Biochemist: What surface does this nanobody cover on its target, a YecA family protein from Gammaproteobacteria?

Target: MATALPDHDDIADLFVRLGALYPPAELHGFFVGQVVVGERIDEKQLREQAAQLLDVDSFGDADWPHLLRLYQVAVEQLGGDIGAMTLFLPGDDVDLDQRVSAVGSWCQGFLTGFAMAGKQREKNEGAQQYSTTVSEVLTDIAAISQAGLDTEQSEEAERQFSELVSYLEMAVVSVFVECCSQARRAGEHPAPKQVH

Starting nanobody: EVQLVESGGGVVQPGGSLRLSCAASGFTVSSHIMSWVRQAPGKGPEWVSSIFASGGGTLYADSVKGRFTISRDNSKNTLYLQMNSLRPEDTALYYCARDFVLWGSYRGDYSSQGTLVTVSS

The two are predicted to dock like this:
């Protein structure tokens, strides 16, 4: 079955209705950060963490499946044969400064999700020493989370943004691969937990 | 104190090569995104290249792709820019910067004097 992210405008509209304090990119980053660590999490816990992240009291049953889809796509993309990771960002018709801000938010979410899942893995399996590759990628993501656009929008800036996004997408796959090999189970992949 | 000191500039004919160095002190080059920026006479700053902390992450401006190579030597805490097939339009003051200068709302640490590259026939 083909894996596709939901329409960004639809999720952004949902975020407005929910009164979320943070953009959709931050939630997607948070989910991806958890997926790459490979810790098991049930859907109820995931729903509660997402609500806390967005500073929302709770999600309605009609709304949650659309947000959960972001997590499910991340699992399918990272665990699939294609090996393609796609960041959930505003479309190219949105001003570059807003898209840069969204990448920064995505990185913040990723670091939060990675840290949260990493602490849980540490409790279950003991202290983990991440490889140089993982540590370097986390350093890059932290630096990018602080970046902003200070120059006018241009064709060169647009292309540089596209290359940055491509770098992040490849770097995240590298983290997933490293964390899966550290799971010490021959041939197994970390699997998302489903409550159904 | 963070310091960045560039060297390796000079005068070269079109088609020639130069290697620029940026010696860093006060921080570890491998723990940051590092960039090269150039400024030609009468123009604003132009981003040239960046290298990410992860060892395969490099980006280049279209004007230099295939001709310039960014690298670093972590044991010497030094950033490099190998410039090949130089053209007159590469003439500029070249300087290195710490962190993600490309979009630069925070540029912090590229207050060095730079190194001048002149490409003339």
């Amino acid at each position: 079955m083909a894996t596709a992210l939901p329409d960004h405008d639809d999720i952004a509209d949902l975020f407005v209705r929910l009164g979320a304090l943070y953009p959709p990119a931050e939630l997607h980053g948070f989910f991806v950060g958890q997926v790459v660590v490979g810790e098991r999490i049930d859907e109820k816990q995931l729903r509660e963490q997402a609500a806390q992240l967005l500073d929302v009291d709770s999600f309605g049953d009609a709304d949650w499946p659309h947000l959960l889809r972001l997590y499910q796509v991340a699992v399918e993309q990272l665990g699939g044969d294609i090996g393609a990771m796609t960041l959930f960002l505003p479309g190219d018709d949105v001003d570059l400064d807003q898209r840069v801000s969204a990448v920064g938010s995505w990185c913040q979410g990723f670091l939060t999700g990675f840290a949260m899942a990493g602490k849980q893995r540490e409790k279950n399996e003991g202290a983990q020493q991440y490889s140089t590759t993982v540590s370097e990628v986390l350093t890059d993501i932290a630096a990018i989370s602080q970046a902003g656009l200070d120059t006018e929008q241009s064709e060169e800036a647009e292309r540089q943004f596209s290359e940055l996004v491509s770098y992040l997408e490849m770097a995240v796959v590298s983290v997933f691969v490293e964390c899966c090999s550290q799971a010490r189970r021959a041939g197994e992949h970390p699997a998302p937990k489903q409550v159904h | 104190e963070v310091q960045l000191v560039e060297s390796g500039g000079g005068v070269v004919q079109p088609g020639g090569s130069l290697r620029l160095s940026c010696a860093a002190s006060g921080f570890t080059v491998s723990s940051h995104i590092m960039s090269w920026v150039r400024q030609a006479p009468g123009k604003g700053p132009e981003w040239v290249s960046s290298i990410f902390a992860s060892g395969g992450g490099t980006l280049y401006a279209d004007s230099v792709k295939g001709r310039f190579t960014i690298s670093r030597d972590n044991s010497k805490n030094t950033l490099y820019l190998q410039m090949n097939s130089l053209r007159p339009e590469d003439t500029a003051l070249y300087y290195c910067a710490r962190d993600f200068v490309l979009w630069g709302s925070y540029r912090g640490d590229y207050s060095s004097q730079g190194t001048l590259v002149t490409v003339s026939s």

Structural biologist: Mainly two helical stretches and the loop between them, where acidic and hydrophobic side chains mingle. The structures and every shift in binding are computed, with no measurement to confirm them. Numbering runs sequentially along each chain, without an antibody scheme.

Biochemist: The first trial is F52->K/G57->S. Binder F52 rests against target D140, L164 and Y167, while G57 grazes that tyrosine. What happens?

Structural biologist: Predicted affinity is far lower, and no reliable pose emerges. Lysine may be a poor substitute for the ring's packing, though the two replacements cannot be separated. The starting design remains the baseline.

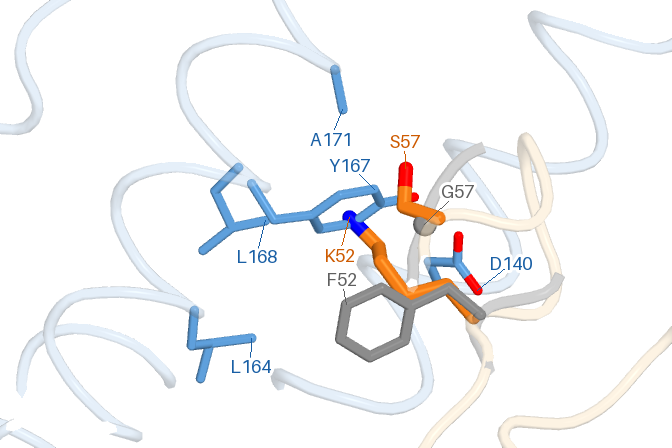
F52->K/G57->S on the earlier pose, with old side chains gray, new ones orange and target residues, including D140, L164 and Y167, blue. The close-ups each come from a single predicted structure, whose polar contacts are dashed; only those that persist from model to model count as bonds in the text.

Biochemist: And F52->E alone, changing that same ring?

Structural biologist: Again predicted affinity is much lower, with the binder's placement uncertain. Glutamate probably sacrifices hydrophobic contact while bringing negative charge near target D140.

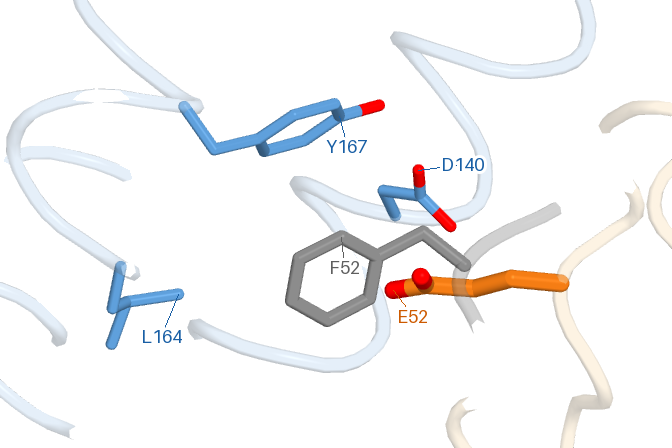
F52->E beside target D140, L164 and Y167.

Biochemist: What about G55->N/L59->H? Binder G55 brushes target E136, and L59 lies against target E163.

Structural biologist: Predicted affinity is about the same, so the baseline stays. H59 hydrogen-bonds to target E163 and N55 skims target Y167, while binder F100 loses its packing. Gains and losses may cancel.

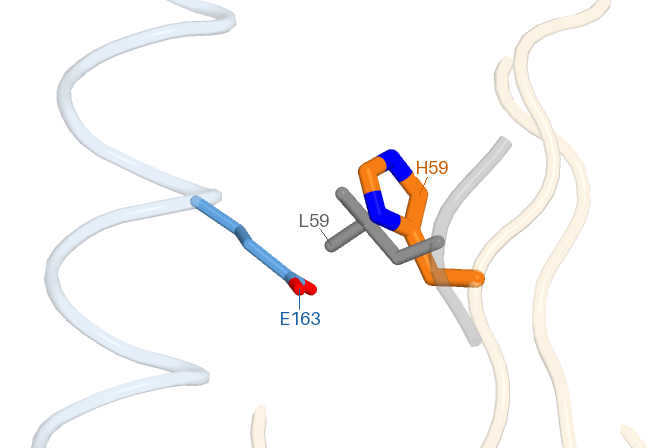
L59->H beside target E163.

Biochemist: Suppose the replacements are F52->E/F100->V. Both binder rings touch target L164, and F100 also meets target A147.

Structural biologist: That gives far lower predicted affinity and no dependable pose. F52->E does this alone, so the valine's effect is unclear.

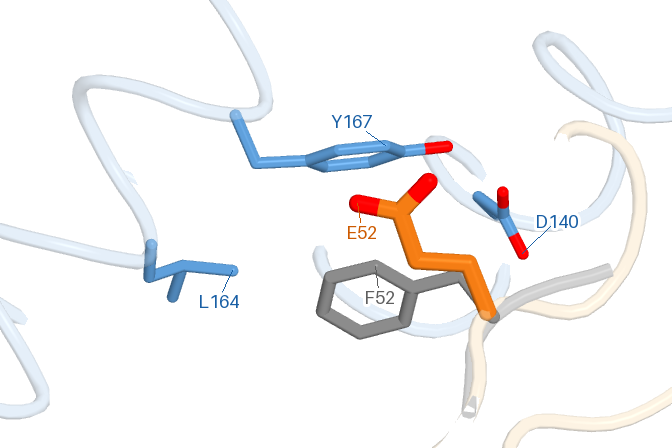
F52->E on the earlier pose, with target D140, L164 and Y167.

Biochemist: How does S54->R fare? The serine touches target E136 and has a backbone hydrogen bond to target D140.

Structural biologist: Predicted affinity is lower, and the pose is too uncertain to assign contacts. Despite the acids nearby, a long, charged side chain may be hard to accommodate here.

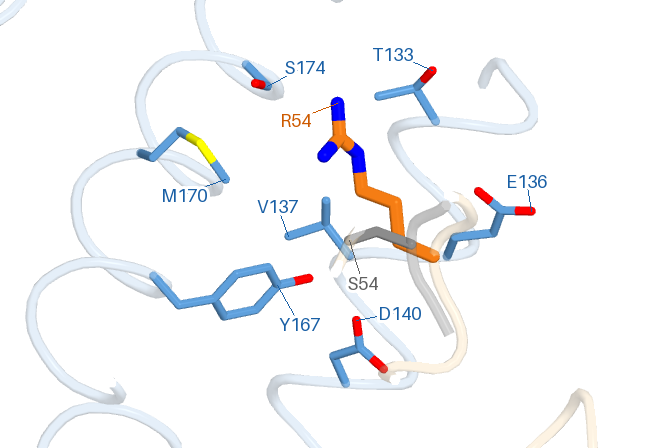
S54->R among target residues including E136, V137 and D140.

Biochemist: And S54->A, at the same serine?

Structural biologist: Predicted affinity is far higher, making this the baseline. Alanine keeps both contacts and adds target V137. Elsewhere, binder D62 meets target E156, and binder F100 loses its packing. I infer that the spot beside V137 prefers nonpolar surface to a small hydroxyl group, which is costly to take out of water.

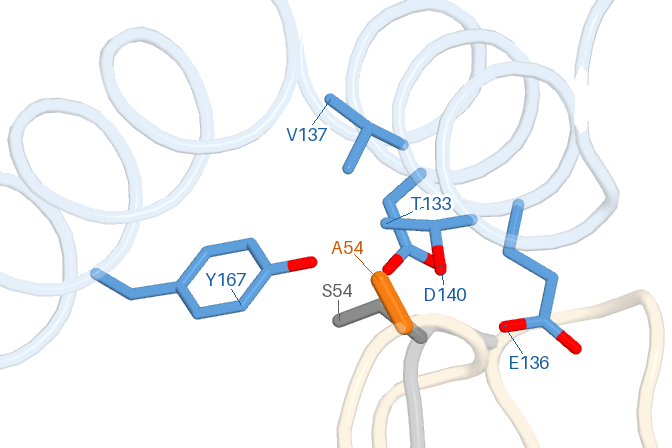
S54->A with target E136, V137 and D140.

Biochemist: Next is A53->L/W103->S. Binder A53 contacts target E136 and D140. W103 nestles among target V100, L149, A157, Q160 and F161, hydrogen-bonding to Q160.

Structural biologist: The pair has lower predicted affinity. L53 adds packing against target T139 and D140, but S103 makes only a backbone hydrogen bond to target Q160. Losing the large indole plausibly outweighs the additions, although neither replacement is isolated.

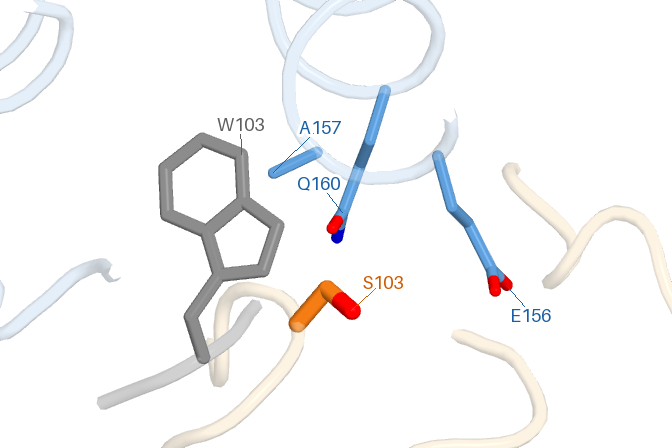
W103->S near target E156, A157 and Q160, with the old binder laid onto the new pose.

Biochemist: What of I33->L/F100->L? In this baseline, binder I33 touches target D140, and F100 has no consistent partner.

Structural biologist: Predicted affinity is higher, and both replacements join the baseline. L33 sits against target A143, while L100 still lacks a stable contact. A methyl group may suit a hydrophobic neighbour better than an acid does, but either replacement could be responsible.

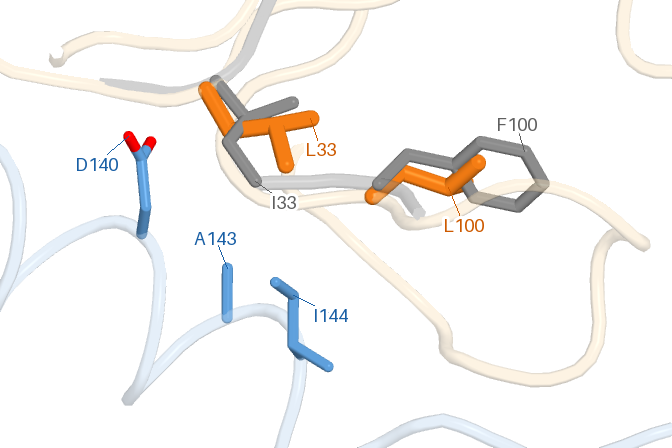
I33->L/F100->L with target D140, A143 and I144.

Biochemist: F52->Q puts a neutral amide where the ring meets target D140, L164 and Y167. What follows?

Structural biologist: Much lower predicted affinity, without a trustworthy pose. Charge alone therefore seems unlikely to explain the earlier results here. Loss of the ring is the common thread.

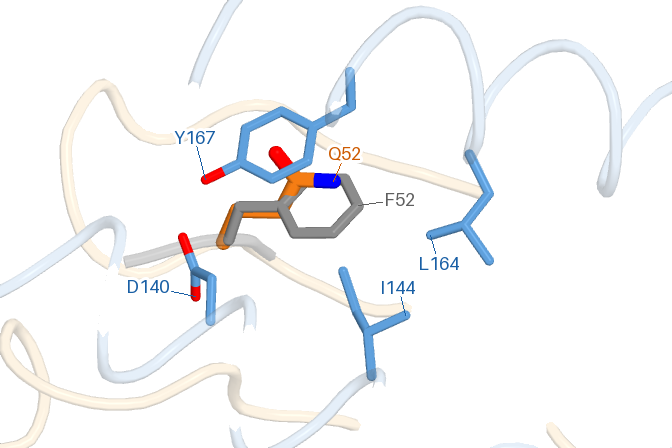
F52->Q on the earlier pose, with target D140, I144, L164 and Y167.

Biochemist: What does A54->S do, given that the alanine touches target E136 and V137?

Structural biologist: With serine back, predicted affinity is lower. Those contacts and the backbone bond to target D140 persist, though binder S105 loses target G148. The local contacts don't explain the drop, but a cost for burying the hydroxyl would fit.

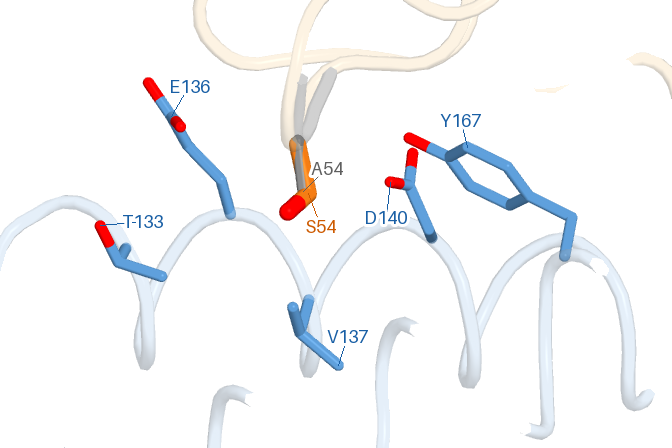
A54->S with target E136, V137 and D140.

Biochemist: And D99->L? That binder aspartate only just reaches target A143.

Structural biologist: Predicted affinity is far lower. Leucine packs against A143, while binder S105 again loses its hydrogen bond and packing with target G148. These changes hardly account for so large a loss. Perhaps the aspartate helps shape the binder's long loop.

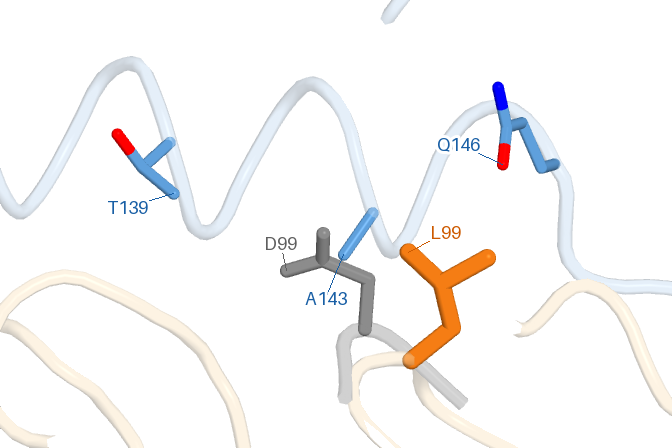
D99->L near target T139, A143 and Q146.

Biochemist: Then F52->M/W103->S. Binder F52 still lies on target D140, L164 and Y167, and W103 on the patch around target L149 and F161.

Structural biologist: Together they give far lower predicted affinity, and the binder cannot be placed reliably. Removing two aromatic anchors is the likely cause, so methionine itself cannot be judged.

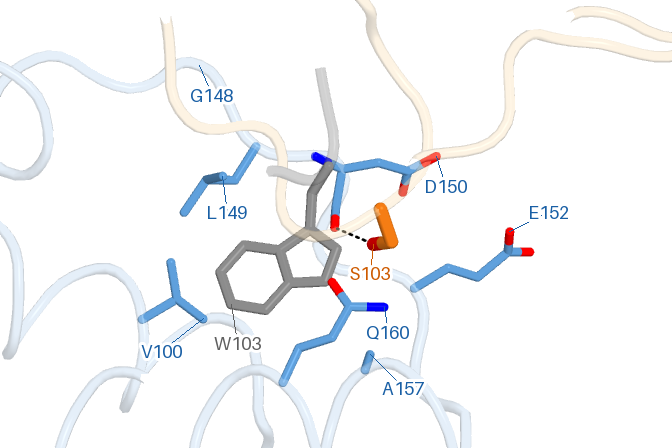
W103->S with target residues including V100, L149, D150 and Q160.

Biochemist: How about A54->Y, replacing the methyl that touches target E136 and V137?

Structural biologist: Predicted affinity is higher, and this becomes the baseline. Tyrosine retains alanine's contacts, reaches target T133, Y167, A171 and S174, and hydrogen-bonds to S174. Binder S31 also gains a backbone hydrogen bond to target T139. The ring seems to bridge the two helices, supplying nonpolar surface while delivering its hydroxyl to a partner.

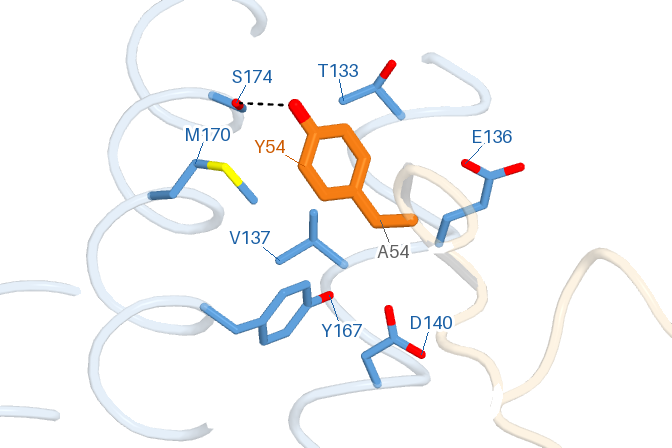
A54->Y among target residues including T133, V137, Y167 and S174.

Biochemist: Consider Y54->A/W103->S. The binder's Y54 spans those helices, while W103 occupies its hydrophobic patch and hydrogen-bonds to target D150 and Q160.

Structural biologist: Here predicted affinity is much lower. A54 keeps only target E136, V137 and D140, and S103 scarcely reaches target D150. The drop exceeds the step from alanine to tyrosine, suggesting that losing tryptophan has its own cost.

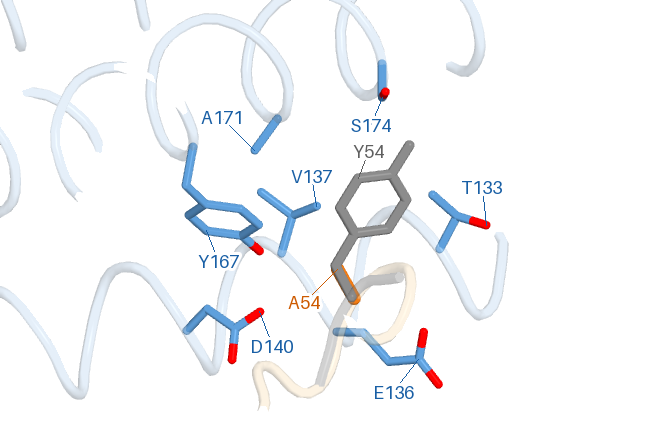
Y54->A with target residues including V137, Y167, A171 and S174.

Biochemist: And Y54->N by itself, at that bridging tyrosine?

Structural biologist: Asparagine leaves predicted affinity far lower. It holds target E136, V137 and the backbone bond to D140, but the more distant contacts disappear, as does binder S31's bond to target T139. Like serine, it probably puts a polar group where nonpolar surface fits better.

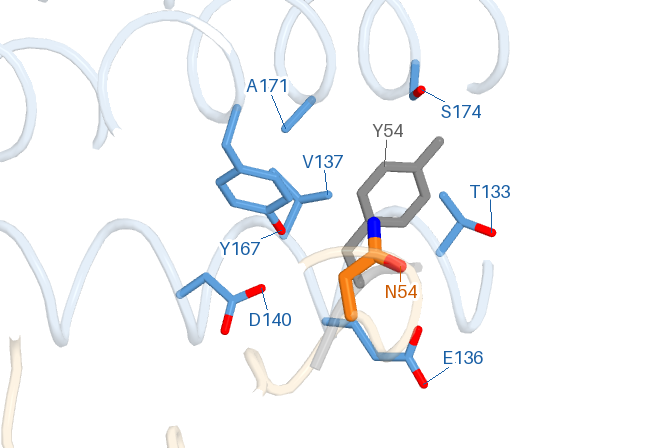
Y54->N with target residues including E136, V137, D140 and S174.

Biochemist: Which design ranks highest overall?

Structural biologist: The one carrying I33->L/S54->Y/F100->L relative to the start. Its predicted affinity is far higher, and its interface is modelled with confidence.

Its sequence: EVQLVESGGGVVQPGGSLRLSCAASGFTVSSHLMSWVRQAPGKGPEWVSSIFAYGGGTLYADSVKGRFTISRDNSKNTLYLQMNSLRPEDTALYYCARDLVLWGSYRGDYSSQGTLVTVSS

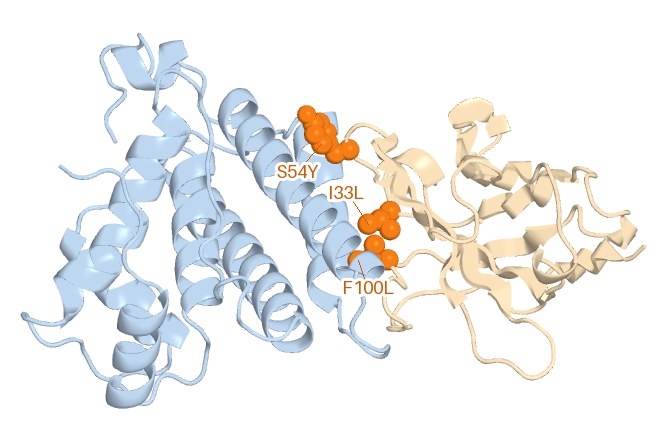
The whole final complex, with the target pale blue, the binder pale orange and side chains that differ from the start as orange spheres.

Biochemist: So what does this target want from a binder?

Structural biologist: The predictions favor three aromatic anchors. Binder F52 lies against target D140, L164 and Y167. Binder Y54 reaches from target V137 to A171 and S174. Binder W103 covers the patch around target V100, L149 and F161, although its replacement always comes paired with another. Backbone hydrogen bonds from binder positions 53 and 54 to target D140 accompany this packing.

On the binder, they also favor leucines at 33 and 100, taken together, and keeping D99 despite its minimal contact. Position 54 does best with tyrosine, followed by alanine, while positions 55 and 59 tolerate the pair tried. They argue against charged or polar replacements at 52, against serine, asparagine or arginine at 54, and against serine at 103. Acidic as this surface is, the predictions favor well-placed nonpolar packing over added positive charge at the positions tried.